Nanobody design against an SH3 domain-containing protein from Umezawaea

The target is an SH3 domain-containing protein from Umezawaea, possibly just one domain of it.

Target sequence: MRIAKTAIAVGLATGVLLGGAAQAQAQDEVAAKSWFYRVTTWHDATVRSCPATACAVDQEFPLMAAGKTNTASCWLHGETVTDLGYTNDVWVKLERGDNVAKYVSAVYLVGDEYGNIPADSVCAP

Starting nanobody (VHH): EVKLVESGGGLVQPGGSLRLSCAASGSISDFQLIGWYRQTPGKQRDLVADIIGDGSIDYGDSVKGRFTISRDNTKNTVYLQMNSLKPEDTAVYYCYGYLPFSDPYWGQGTQVTVSS

Co-folded model of the target and the binder:
Amino acid sequence: MRIAKTAIAVGLATGVLLGGAAQAQAQDEVAAKSWFYRVTTWHDATVRSCPATACAVDQEFPLMAAGKTNTASCWLHGETVTDLGYTNDVWVKLERGDNVAKYVSAVYLVGDEYGNIPADSVCAP
Amino acid sequence: EVKLVESGGGLVQPGGSLRLSCAASGSISDFQLIGWYRQTPGKQRDLVADIIGDGSIDYGDSVKGRFTISRDNTKNTVYLQMNSLKPEDTAVYYCYGYLPFSDPYWGQGTQVTVSS
């Protein structure tokens, strides 16, 4: 079981303007768990049924075109993908409102090596 | 048990508008993802719109600019405002959402028919 050490802070807004938002960003109150994130492609990414390029392409949503945003829930290590001068073994699980697993390589995602998904939001085995 | 119940569907002429409502029996603010899918008979479901926990919104390409999703936490309701309706928008519209530690919840659907 993964236990998130970093919580998404639910700030306490105060009526005090003297940096009264310090409680709002209560720097360690990031205990609030986020289940979903937005990921954005910088290049076309094939949507796969598991985190490898040999996995079947999703029938309903086969391609996440460049510049598109989709909901994601977690990341995991999978096949290393080297393409267009970048290398990454991180794959991201997309959520599309069904129970069909969908993954894209994070090599095609804008942001850090996790596509801006928090490092502690690892997919369950 | 949480239930999602859609309403507001019906028959409308091309270019018209409808507003769908999805009422939750629990607190709508507890949903980490809530939104709308639609399905035409014999076809797979299409994303229409959703809202995730940080308040960000996504739309399906075919409805962007014409449809608007919103949430009223005090009424435990999510809305879909559908403008400039086209015959291609004819479908059953489903509300769906995710609560922590659960499978997704789906409503029963509401029919929207756009025809002249």

Residues are numbered sequentially along each chain, not by an antibody scheme. The site includes the target's aromatic W35, F36 and Y37, its basic R38 and K68, and the loop from E95 to N99. Every structure and binding change here comes from computation, with no measurement to confirm it. Each candidate is built from the current lead, initially the starting nanobody, and compared with it.

The first candidate swaps D to N at position 58 in CDR2, and P to G at 100 and F to N at 101 in CDR3. Predicted affinity increases greatly. D58 only grazes the target, whereas N58 hydrogen-bonds to the backbone of target T69, plausibly because an amide can donate a hydrogen bond and a carboxylate cannot. G100 has less contact with target W35 than proline does, while N101 still rests against it. No swap can be credited alone, and all three pass into the current lead.

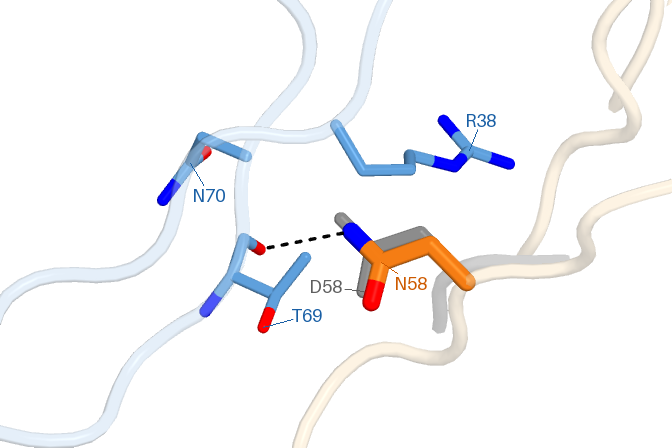
D to N at position 58 near target R38, T69 and N70, with the old side chain gray, the new one orange and target residues blue. Each close-up shows one of several predicted models, with close polar atoms joined by dashes; the discussion ignores those that don't recur across predictions.

With I to V at position 52 and D to E at 54, both in CDR2, the modelled interaction gets much weaker. I52 lies against target F36, Y37 and R38, and the shorter valine no longer reaches Y37. Neither acid at 54 makes a lasting contact, so poorer filling at 52 is the likelier cause.

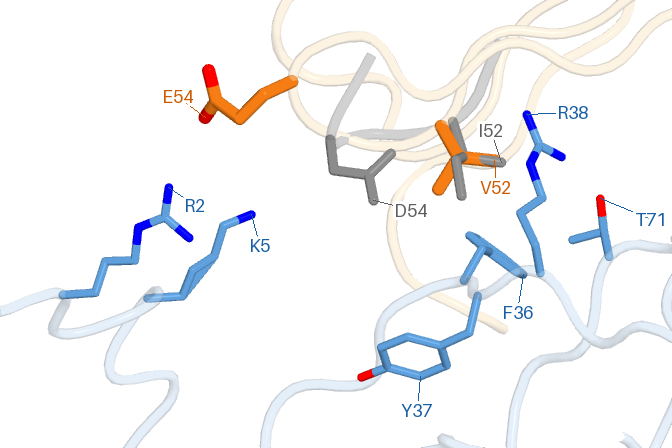
I to V at 52 and D to E at 54, with target F36, Y37 and R38.

Swapping L to F at position 33 in CDR1 and N to Q at 58 gives a candidate far inferior by the score. It has no reliable docked arrangement, so new contacts cannot be read. In the current lead, L33 sits against target F36 and T71. A ring may crowd that space, or the longer glutamine may misplace the amide that bonds to target T69.

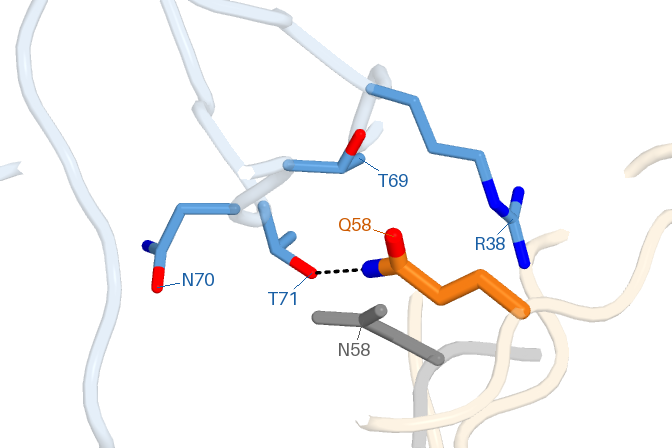
N to Q at 58, with target R38, T69, N70 and T71.

Next come I to W at position 51 and I to Q at 57, both in CDR2. Predicted binding is sharply reduced. Old and new residues alike only brush target R38, so the effect seems indirect. Binder S56 loses its side-chain hydrogen bond to R38, and N58 its bond to target T69, although new bonds form elsewhere. The bulky tryptophan may shift the loop.

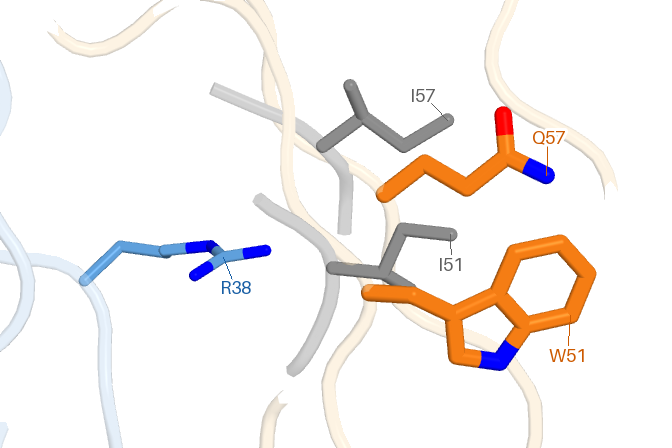
I to W at 51 and I to Q at 57, with target R38.

For Q to Y at position 32 in CDR1 with G to E at 53 in CDR2, predicted affinity decreases steeply. Tyrosine meets target W35 and F36 as glutamine does, and E53 adds a hydrogen bond to target S34 where glycine has no stable contact. These contacts do not explain the drop.

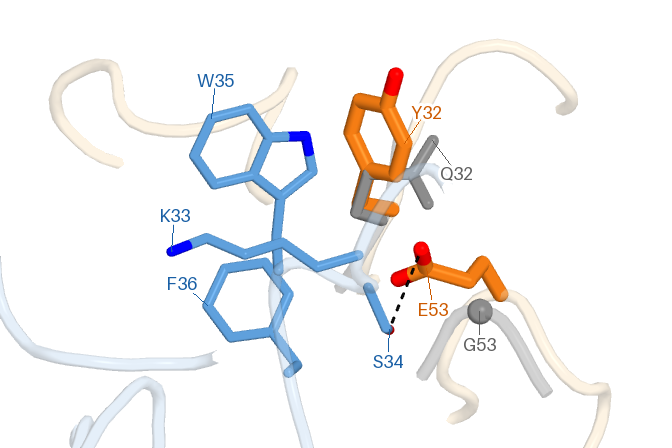
Q to Y at 32 and G to E at 53, with target S34, W35 and F36.

The candidate with D to N at position 50 and I to G at 52, both in CDR2, is far inferior by the score. Its placement on the target is uncertain. In the current lead, D50 forms a salt bridge and a backbone hydrogen bond with target R38. Removing that charge along with the neighboring hydrophobic side chain probably undermines the grip on this strand.

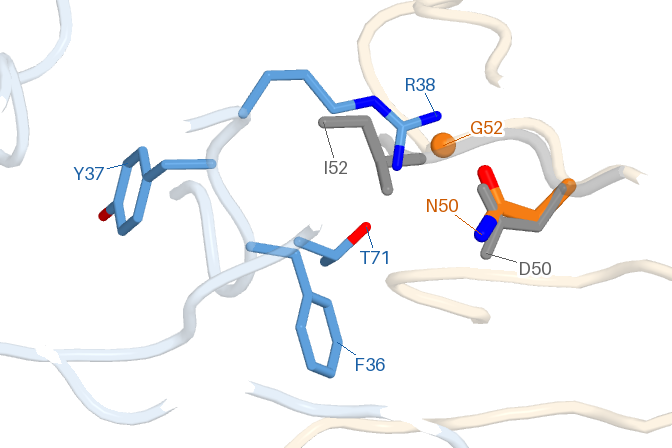
D to N at 50 and I to G at 52, laid onto the earlier design's pose beside target F36, Y37 and R38.

In CDR3, Y to T at position 98, G to R at 100 and N to F at 101 together make the modelled interaction much weaker. No trustworthy complex emerges. Binder Y98 lies against target F36 and hydrogen-bonds to E95 and the G97 backbone, a span threonine is probably too short to cover. Arginine might also crowd target W35. F101 docks in the starting nanobody, making it a less likely sole cause.

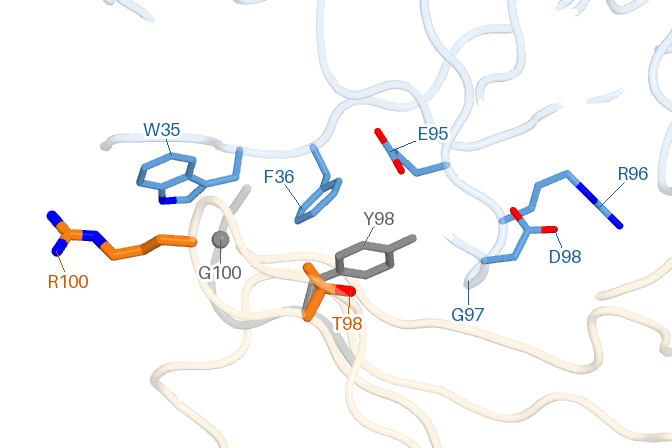
Y to T at 98 and G to R at 100, laid onto the earlier design's pose beside target W35, F36, E95 and G97.

Another candidate swaps Q to M at position 32, I to T at 52 and G to S at 53. Predicted binding is greatly reduced, and the docking is too uncertain to interpret. A smaller, polar threonine plausibly suits the target's F36 and Y37 less well than isoleucine, but the other swaps may contribute.

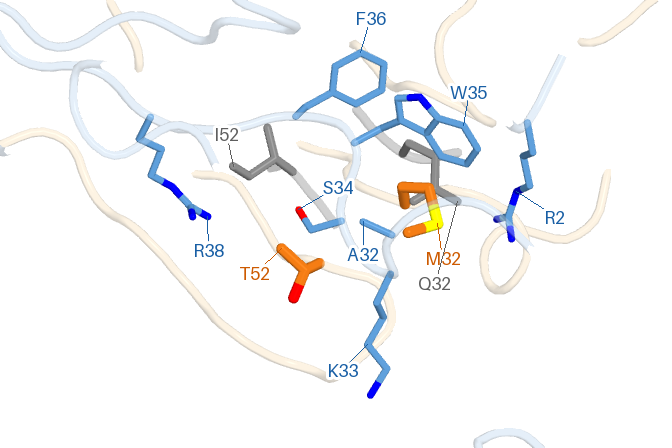
Q to M at 32 and I to T at 52, with target W35, F36 and R38.

With S to D at position 56 in CDR2 and N to Q at 101, predicted affinity increases. D56 keeps serine's backbone hydrogen bond to target R38 and turns the side-chain hydrogen bond into a salt bridge, joining binder D50 around that positive charge. The longer Q101 retains contact with target W35 and reaches the backbone of S73 with a hydrogen bond. Binder S102 gains a bond to target N99, while N58 gives up its T69 bond and leans on R38. Either swap could drive the gain, and both enter the current lead.

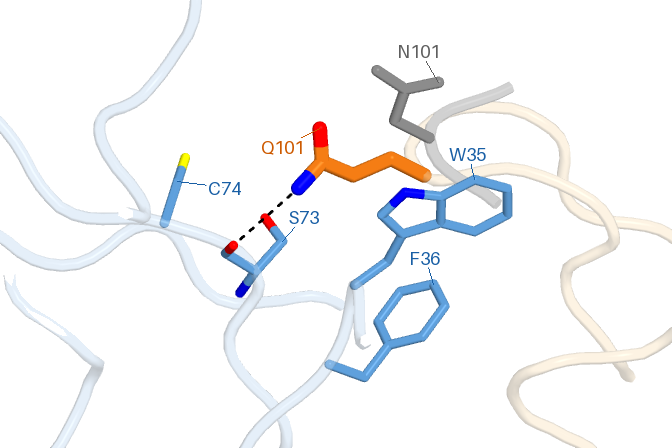
N to Q at 101, with target W35, F36, S73 and C74.

Placing serines in CDR3, by Y to S at position 96, L to S at 99 and G to S at 100, makes the modelled interaction weaker. S96 contacts target G97 more than tyrosine does, but 99 and 100 lose their light touch on target W35. Framework R45 also loses its salt bridge to target E60, suggesting that the binder settles differently.

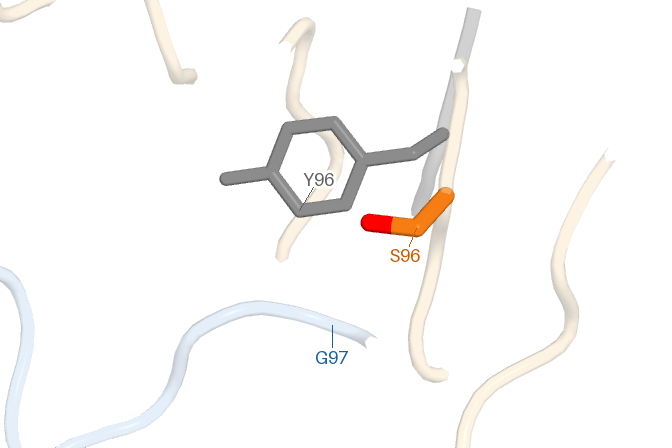
Y to S at 96, with target G97.

Swapping Q to N at position 32 and Y to F at 98 sends predicted affinity sharply down. N32 still meets target W35 and F36. F98 keeps contact with target F36 and G97 but lacks the hydroxyl for hydrogen bonding to E95 and G97, a likely cost. Binder R45 and S102 also lose polar links, to target E60 and N99 respectively.

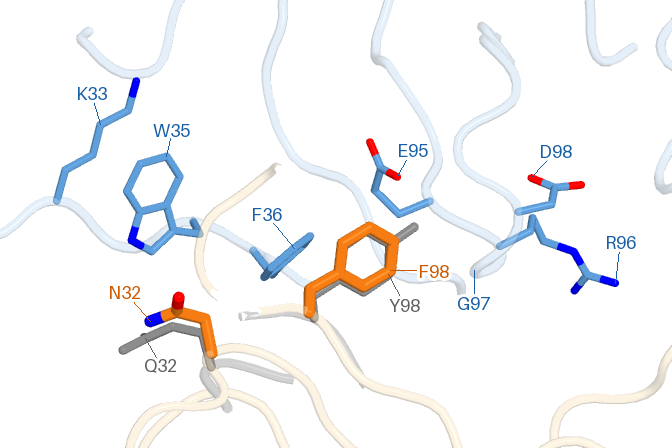
Q to N at 32 and Y to F at 98, with target W35, F36, E95 and G97.

The combination of N to S at position 58, L to F at 99 and S to Y at 102 in CDR3 is inferior by the score. S58 keeps contact with target R38 but not T69. Neither new ring engages the target, the backbone bond from 102 to target N99 disappears, and binder Q101 leaves target S73. The added bulk may reshape CDR3.

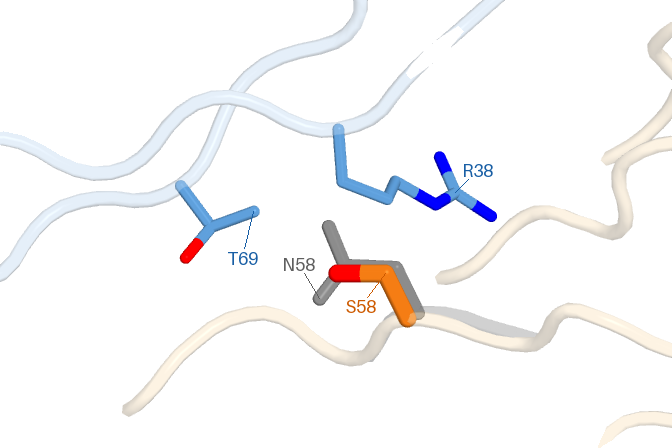
N to S at 58, with target R38 and T69.

After L to F at position 33, D to S at 50 and S to I at 102, predicted binding is heavily reduced. The model finds no dependable placement. Serine cannot replace the salt bridge from D50 to target R38, though crowding near target F36 or disturbance of the bond to N99 could also matter.

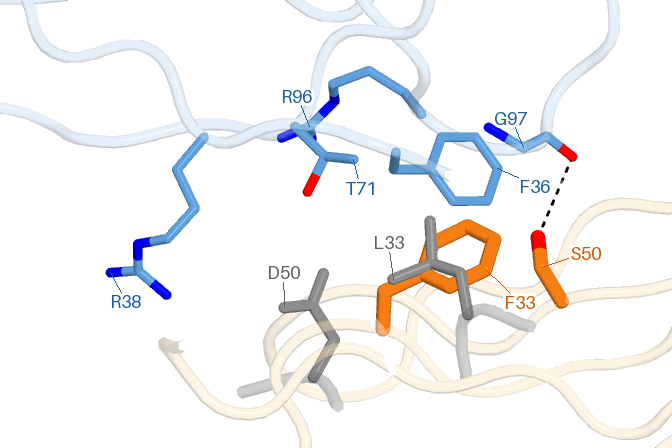
L to F at 33 and D to S at 50, with target F36, R38 and T71.

Pairing D to N at position 56 with Y to F at 98 makes the modelled interaction far weaker. N56 still hydrogen-bonds to target R38 but cannot form a salt bridge, and F98 again lacks the bonds to target E95 and G97. The loss of both charge and hydroxyl offers an explanation, though their shares are unknown.

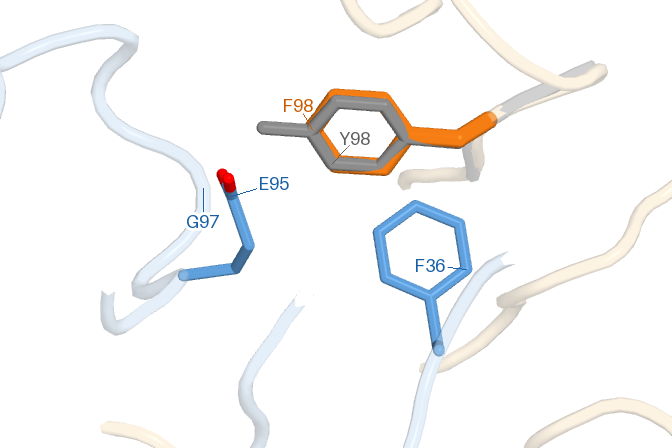
Y to F at 98, with the old binder laid onto the new pose beside target F36, E95 and G97.

With I to L at position 52 and L to F at 99, predicted affinity decreases markedly. Leucine matches isoleucine in size but, like valine, misses target Y37, suggesting that shape matters. F99 makes no lasting contact, and binder Q101 loses its contact with target W35 and its bond to S73.

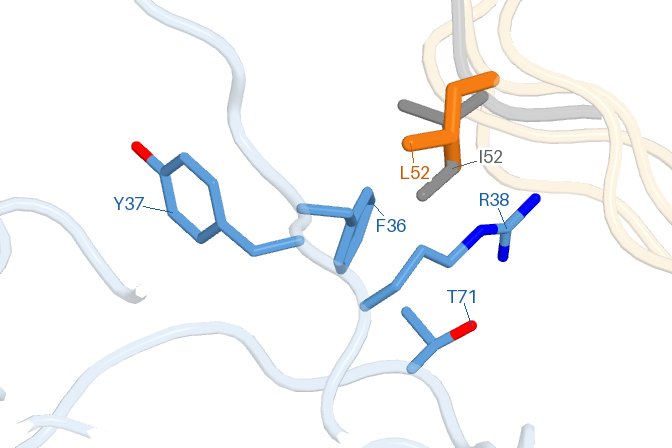
I to L at 52, with target F36, Y37, R38 and T71.

The best design overall is the current lead, which differs from the start by D56, N58, G100 and Q101. It is far superior to the start by the score, and its interface is predicted with confidence.

Final sequence: EVKLVESGGGLVQPGGSLRLSCAASGSISDFQLIGWYRQTPGKQRDLVADIIGDGDINYGDSVKGRFTISRDNTKNTVYLQMNSLKPEDTAVYYCYGYLGQSDPYWGQGTQVTVSS

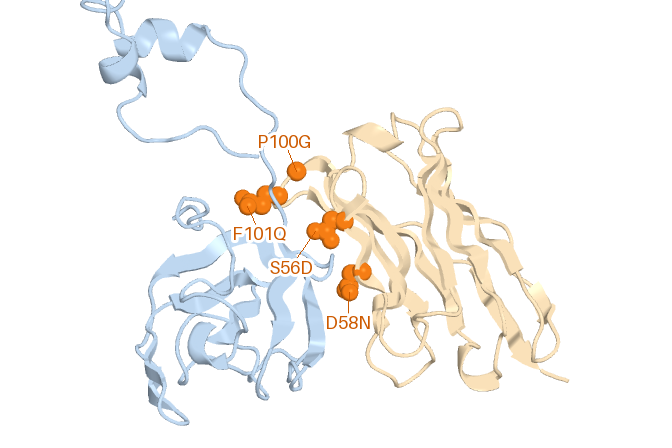
The whole final complex, with the target pale blue, the binder pale orange and side chains that differ from the start as orange spheres.

The predictions favor acidic side chains at binder positions 50 and 56 around target R38, and isoleucine at 52 against F36 and Y37. They favor tyrosine at 98, whose ring meets target F36 while its hydroxyl bonds to the E95 loop, and glutamine at 101, reaching W35 and S73. Binder Q32 and L33 cover the aromatic patch, N58 sits by target T69, and framework R45 and D61 pair with target E60 and K68 respectively. Since swaps are only tried in groups, each preference is an inference. The predictions argue against neutralizing 50 or 56, shrinking or reshaping 52, removing the hydroxyl at 98, and adding bulk at 33, 51, 99 or 102.